# Side-chain changes in a minibinder against a RelE/ParE family toxin

The target was a RelE/ParE family toxin of a type II toxin-antitoxin system from Xanthomonadaceae, or possibly one domain of it.

Target sequence: MTLQLARRALELGELPAMGKRLERYRPADVRELLERPYRLIYRVTQTQVEILTVLHYRQLMPADLADLHD

The starting design, a 75-residue minibinder: QREPSKVIVDLLRLLVRLERESPSPERKEAFVRFIERKVERYGGKYTVFNLKDPNIPEKILLAIIRNLARFFLRQ

Structure prediction before any mutation:
Amino acid sequence: MTLQLARRALELGELPAMGKRLERYRPADVRELLERPYRLIYRVTQTQVEILTVLHYRQLMPADLADLHD
Amino acid sequence: QREPSKVIVDLLRLLVRLERESPSPERKEAFVRFIERKVERYGGKYTVFNLKDPNIPEKILLAIIRNLARFFLRQ
């Protein structure tokens, strides 16, 4: 479902808050776009979007934000 | 509406093939390295993007392509 994830991600520039916020990383605004079997993990600020990683939808989320990079 | 460039479309097609074909580890690594080199050459090393950037859709797509390629390599 690579194409469907890419299609949804095109909207991130206009709708950075479209993904579900992941509360475990507060105060950082880290969100996920779920398009099975993939989870696109990204971070939002007032001015920027950062693409962090892609995980399988069954993968356990790392406890530390620093472990999301790669 | 903005459309992805031909390079981005071609890279997405390669990712779909990688996803579907589940090649041997050696072939997977070669596909992933090829994708990463193309993304980098096209200007896609960056992972942080300004929301005011008019080219943000293409830049985000390139970052996603690289992350998906790396995801497949980890599998």

The target site joined a largely hydrophobic helical face, running from Thr2 to Gly13, to strands carrying Tyr38, Leu40 and Gln48 through His56. The binder covered it with its first and third helices and a short strand with flanking loops.

All structures and binding effects described here were calculated, and none was measured. Each step was made on, and compared with, the best design so far, called the baseline.

## 1. Glu19 to Asp and Arg74 to Leu

In the binder's first helix, Glu19 hydrogen-bonded to target Thr2 and Tyr38 and lay against the tyrosine. In the third, Arg74 hydrogen-bonded to the backbone of target Val54. Changing them to Asp and Leu was predicted to impair binding severely.

Asp19 kept only the Tyr38 bond, Leu74 found no stable partner, and binder Leu68 and Phe71 lost some packing. Shorter reach and a missing hydrogen-bond donor may both have contributed.

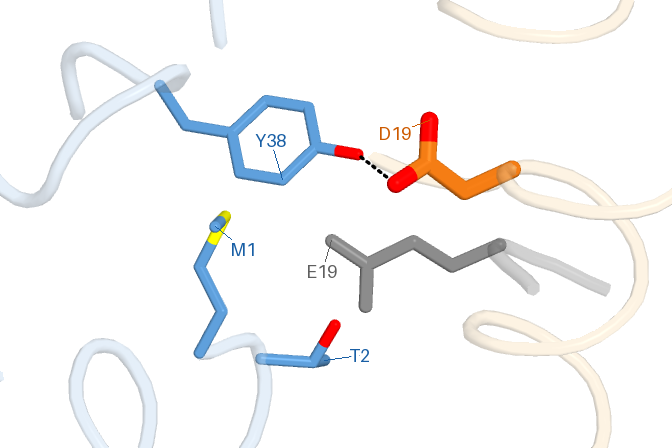
Glu19 to Asp near target Met1, Thr2 and Tyr38, with the old side chain gray, the new one orange and target residues blue. Here and below, any dashes link polar atoms that lie close in one sampled model; only those that persist from model to model count as bonds in the text.

## 2. Asn67 to Ala

Asn67, in the binder's third helix, only grazed target Ile51 through Val54 and Asp70. Its change to Ala was expected to enhance affinity, and the variant became the baseline.

Ala67 rested against target Thr53, while binder Ile60 and Ile64 gained contact with target Ile51. Removing a polar group with no firm partner probably let the helix sit more snugly against the strand.

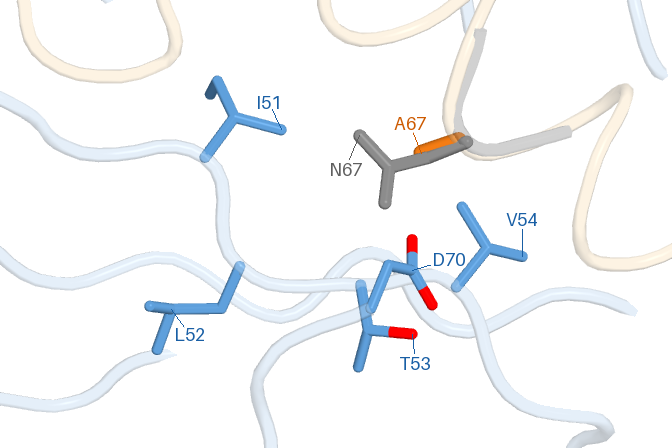
Asn67 to Ala beside target Ile51, Leu52, Thr53, Val54 and Asp70.

## 3. Pro57 to Gly

Pro57, early in the binder's third helix, brushed target Leu10. With Gly there, predicted binding was essentially unchanged, and the baseline stood.

Gly57 made equally faint contact, suggesting that the proline ring added little to the interface.

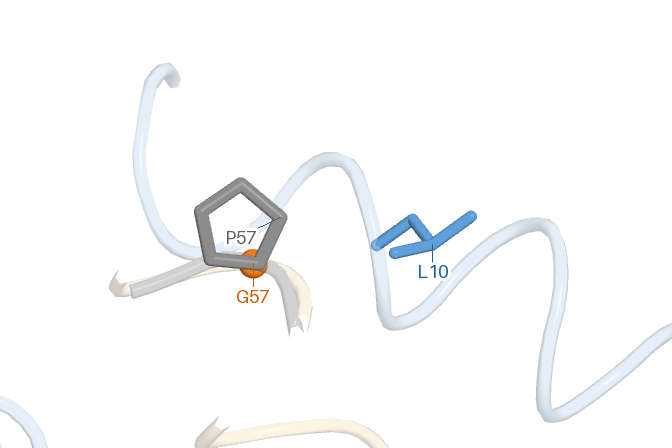
Pro57 to Gly near target Leu10.

## 4. Leu12 to Phe and Pro57 to Glu

Leu12 of the binder's first helix lay against target Leu3 and Ala6, and Pro57 skimmed target Leu10. The variant with Phe and Glu was predicted to bind more weakly and was set aside.

Phe12 kept the leucine's partners, Glu57 met target Leu10, and binder Ala67 reached target Val54. However, binder Val16 lost target Leu3, and Ile60 and Ile64 lost target Ile51. The ring may have displaced its neighbors, although neither change was tested alone.

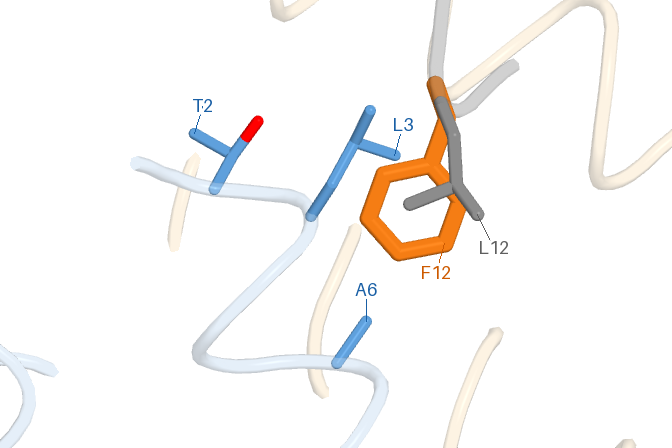
Leu12 to Phe among target Thr2, Leu3 and Ala6.

## 5. Leu12 to Trp and Glu19 to His

This step changed binder Leu12, which touched target Leu3 and Ala6, together with Glu19, the partner of target Thr2 and Tyr38. The combination was expected to reduce affinity and was not retained.

Trp12 additionally reached target Thr2, but binder Val16 again parted from Leu3. His19 kept only the hydrogen bond to Tyr38. Crowding by the indole or the loss of glutamate's other contacts could have been responsible.

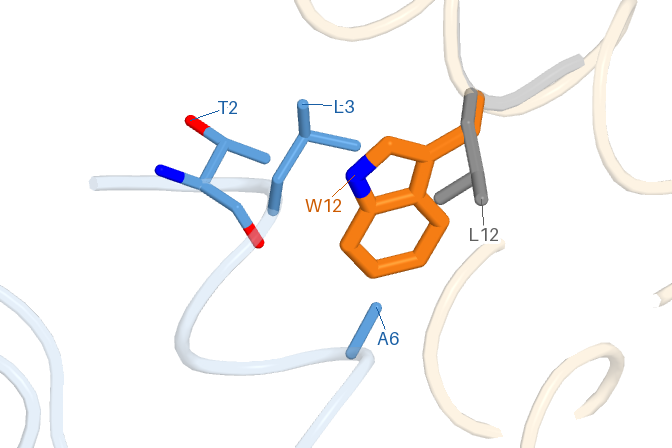
Leu12 to Trp with target Thr2, Leu3 and Ala6.

## 6. Ile60 to Thr and Arg74 to Tyr

In the baseline's third helix, Ile60 nestled among target Leu12, Val49 and Ile51. Arg74 bonded to the target's Val54 backbone and formed a salt bridge with its Asp70. Substituting Thr and Tyr was predicted to impair binding greatly, and the baseline was kept.

The variant could not be placed reliably on the target, so its contacts were unknown. Either a hydroxyl in a hydrophobic patch or the loss of arginine's charge could have been costly.

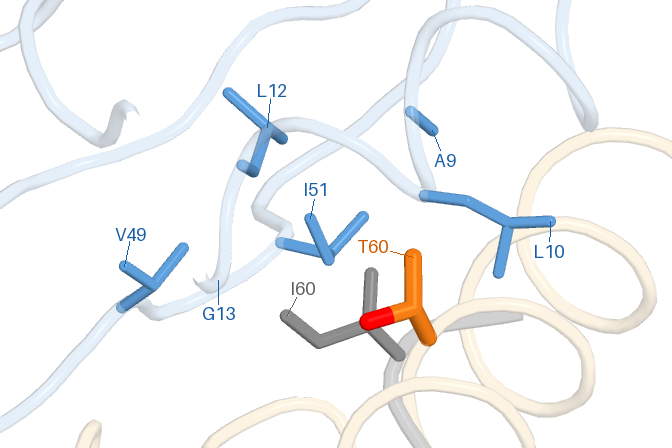
Ile60 to Thr near target Ala9, Leu10, Leu12, Gly13, Val49 and Ile51.

## 7. Val48 to Ile

Val48, on the binder's strand, leaned on target Gln48 and Glu50. Changing it to Ile left expected affinity about the same, so Val stayed.

Ile48 had the same partners, although binder Ala67 lost contact with target Thr53. Both side chains are beta-branched and suit a strand, which probably made them interchangeable.

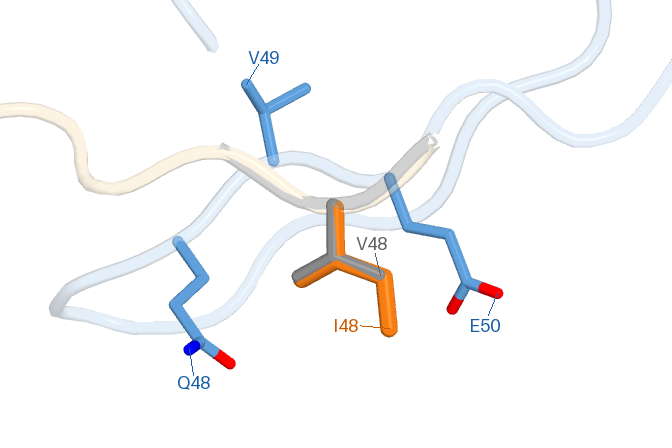
Val48 to Ile opposite target Gln48, Val49 and Glu50.

## 8. Phe72 to Tyr

Near the end of the binder's third helix, Phe72 lay against target Tyr38. With Tyr in its place, the design was predicted to bind more weakly, and the change was dropped.

Tyr72 exchanged that packing for hydrogen bonds to target Thr2 and Tyr38, while binder Glu19 ceased to lie against Tyr38. The hydroxyl may have intruded on partners that the glutamate already served.

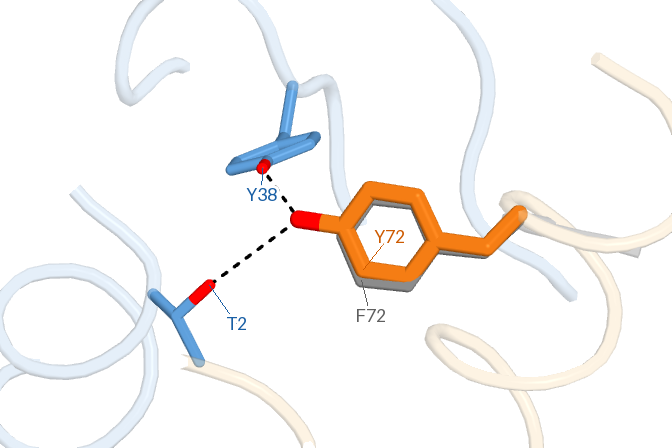
Phe72 to Tyr beside target Thr2 and Tyr38.

## 9. Ala67 to Asn and Phe71 to Leu

Binder Ala67 touched target Thr53, and Phe71, a helical turn later, spanned target Tyr38, Val54, Leu55 and His56. Restoring Asn and introducing Leu was expected to reduce affinity, so neither was kept.

Asn67 contacted Thr53 and Val54, Leu71 fell short of His56, and binder Arg70 formed a salt bridge with target Asp70. Binder Ile64 lost target Ile51, and Arg74 lost its backbone bond. Reversing step 2 probably accounted for some of the decline, leaving the leucine's share uncertain.

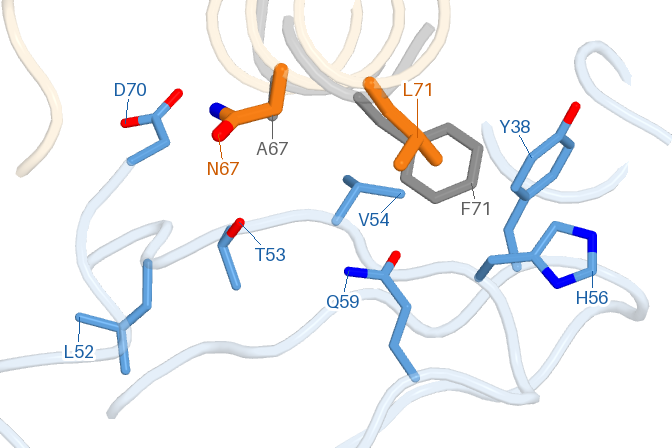
Phe71 to Leu and Ala67 to Asn, with target residues including Tyr38, Thr53, Val54, His56 and Asp70.

## 10. Glu19 to Lys

Binder Glu19, which bonded to target Thr2 and Tyr38, was changed to the oppositely charged Lys. This was predicted to impair binding, and Glu remained.

Lys19 kept only the Tyr38 bond. Despite scattered new contacts, binder Leu12 and Val16 lost target Leu3, and Leu61 lost target Leu10. Like Asp and His before it, Lys apparently could not bridge Thr2 and Tyr38.

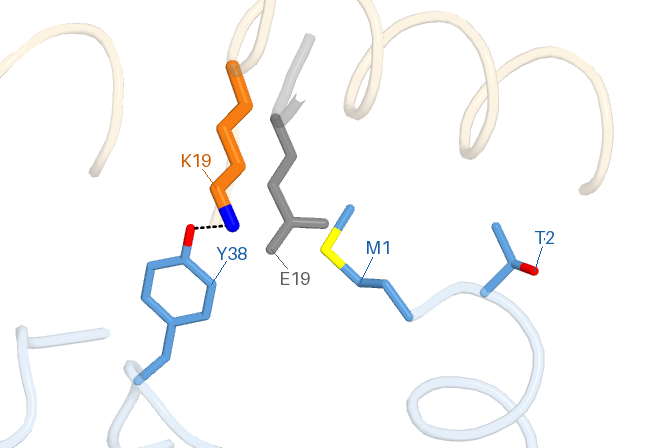
Glu19 to Lys near target Met1, Thr2 and Tyr38.

## 11. Thr47 to Asn and Ile64 to Leu

Thr47, in the loop before the binder's strand, made a backbone-to-backbone hydrogen bond with target Ile51. Ile64, midway along the third helix, contacted target Ala9, Leu40 and Ile51. With Asn and Leu, the design was predicted to bind more tightly and became the baseline.

Asn47 kept the backbone pairing and added a side-chain bond to the Ile51 backbone. Leu64 retained Leu40 but shifted toward target Leu5 and Ala6. Binder Ile60 traded target Ile51 for Ala9, and Leu68 lost Leu5. The added bond, the repacking or both could explain the gain.

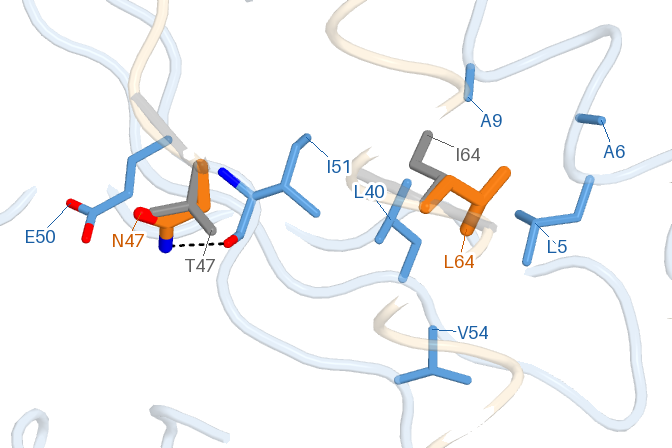
Ile64 to Leu and Thr47 to Asn, with target residues including Leu5, Ala6, Leu40, Glu50 and Ile51.

## 12. Leu12 to Phe and Phe71 to Leu

Binder Leu12 still touched target Leu3 and Ala6, and Phe71 covered target Tyr38 and Val54 through His56. Exchanging their residue types was expected to reduce affinity and was not carried forward.

Phe12 kept its partners, whereas Leu71 again missed His56. Binder Ala67 and Leu68 gained contacts, but Leu15 and Glu19 lost their hold on target Thr2, and Val16 on Leu3. A loosened first helix and a less covered strand were both plausible causes.

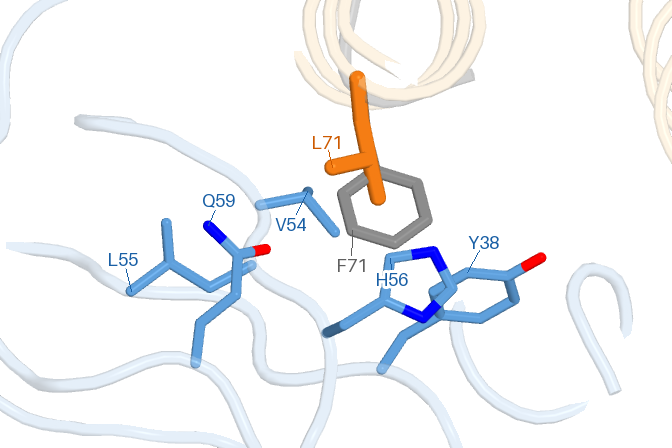
Phe71 to Leu with target Tyr38, Val54, Leu55, His56 and Gln59.

## 13. Ala63 to Leu and Phe72 to Tyr

On the binder's third helix, Ala63 met target Ile51 and Phe72 met target Tyr38. The larger Leu and Tyr were together predicted to impair binding, and the baseline held.

Leu63 gained no new partner, while Tyr72 both touched and hydrogen-bonded to Tyr38. Binder Asn47 picked up target Glu50 and Ile60 reached Leu10, but binder Leu12, Leu51 and Ile56 each lost packing. Given step 8, the tyrosine may have sufficed to cause the decline.

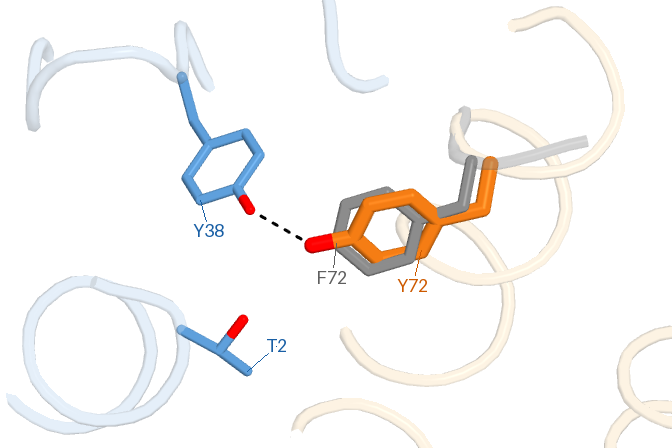
Phe72 to Tyr near target Thr2 and Tyr38.

## 14. Leu12 to Arg and Ala67 to Met

Binder Leu12, against target Leu3 and Ala6, became Arg, and Ala67, against target Thr53, became Met. The resulting design was predicted to bind far more weakly and was discarded.

Arg12 retained only Leu3. Met67 spread across target Ile51 through Val54 and Asp70, and packing shifted around it: binder Phe49 and Ile60 gained target Ile51, while Ala63 lost it. A charge on the hydrophobic helical face, or excess bulk against the strand, may have outweighed the added contacts.

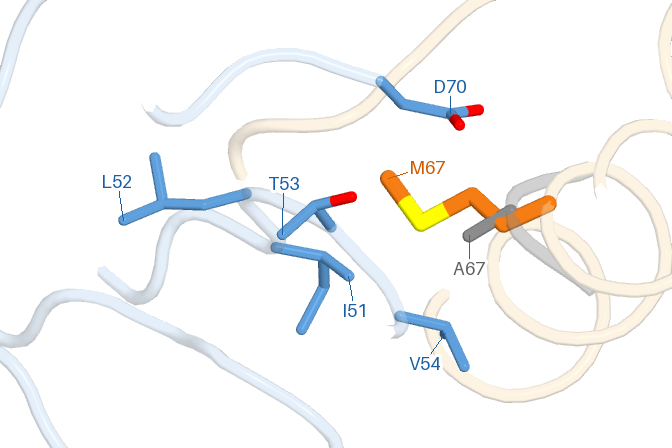
Ala67 to Met beside target Ile51, Leu52, Thr53, Val54 and Asp70.

## 15. Phe49 to Leu and Leu64 to Met

Phe49 of the binder's strand engaged target Val49 through both backbone and side chain, and Leu64 contacted target Leu5, Ala6 and Leu40. Changing them to Leu and Met had little effect on expected affinity, so the baseline remained.

Leu49 lost the side-chain contact but kept the backbone bond, and Met64 matched the leucine's partners. Binder Glu19 and Leu68 gained contacts with target Thr2. Preserved strand pairing and hydrophobic filling probably explained the tolerance.

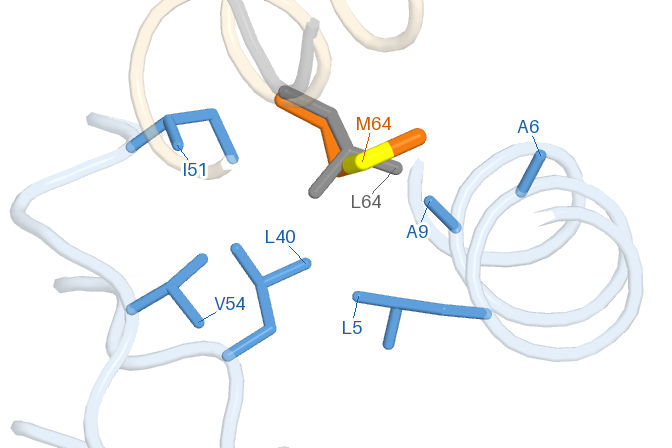
Leu64 to Met among target Leu5, Ala6, Ala9, Leu40, Ile51 and Val54.

## 16. Leu61 to Gln

Leu61, in the binder's third helix, rested against target Ala6 and Leu10. Its change to Gln was expected to reduce affinity sharply and was rejected.

No dependable binding arrangement emerged. Glutamine is similar to leucine in size, so the likely cost lay in placing a polar amide against a nonpolar surface.

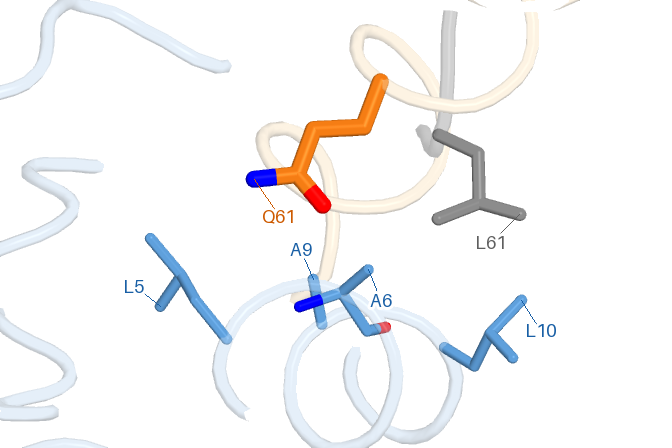
Leu61 to Gln, with the variant superimposed on the earlier design's pose, near target Leu5, Ala6, Ala9 and Leu10.

## 17. Val48 to Ile

Binder Val48, still against target Gln48 and Glu50, was changed to Ile again, this time next to Asn47. Predicted binding hardly moved, and Val was retained.

Ile48 kept both contacts, and its extra carbon seemed to find nothing further to cover.

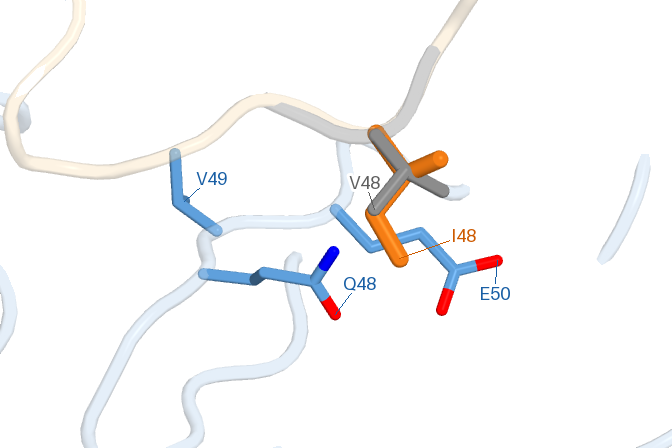
Val48 to Ile with target Gln48, Val49 and Glu50.

## The resulting design and its interface

The best design was the baseline from step 11, carrying Thr47 to Asn, Ile64 to Leu and Asn67 to Ala. It was predicted to bind far more tightly than the starting design, with a confidently modelled interface.

Final sequence: QREPSKVIVDLLRLLVRLERESPSPERKEAFVRFIERKVERYGGKYNVFNLKDPNIPEKILLALIRALARFFLRQ

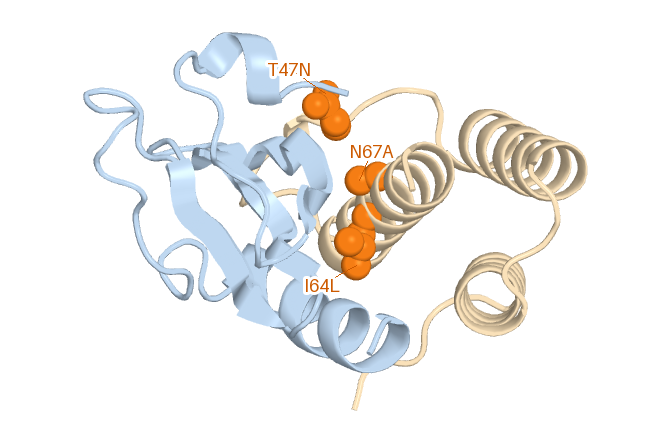
The final complex, with the target pale blue, the binder pale orange and side chains differing from the start shown as orange spheres.

The predictions favored an aliphatic surface against the target's helix and adjoining strands, supplied by binder Leu12, Leu15, Val16, Ile60, Leu61, Leu64 and Leu68. Leu61 had the most direct support, while Met appeared acceptable at position 64. Along the target's strand, they favored a small Ala67 and backbone pairing through binder residues 47, 49 and 51, with Asn47 adding a hydrogen bond and either Val or Ile at 48. Around target Tyr38 they favored binder Glu19, which also reached Thr2, and Phe72. Binder Phe71 and Arg74 completed the interface near target Val54, although neither was changed alone.

The predictions disfavored Gln at binder position 61, Lys at 19, Asn at 67 and Tyr at 72. Paired changes also counselled, less conclusively, against aromatic or charged residues at 12, Asp or His at 19, Thr at 60, Met at 67, and replacing Phe71 or Arg74. Overall, they favored close hydrophobic fit and well-placed hydrogen bonds over added bulk.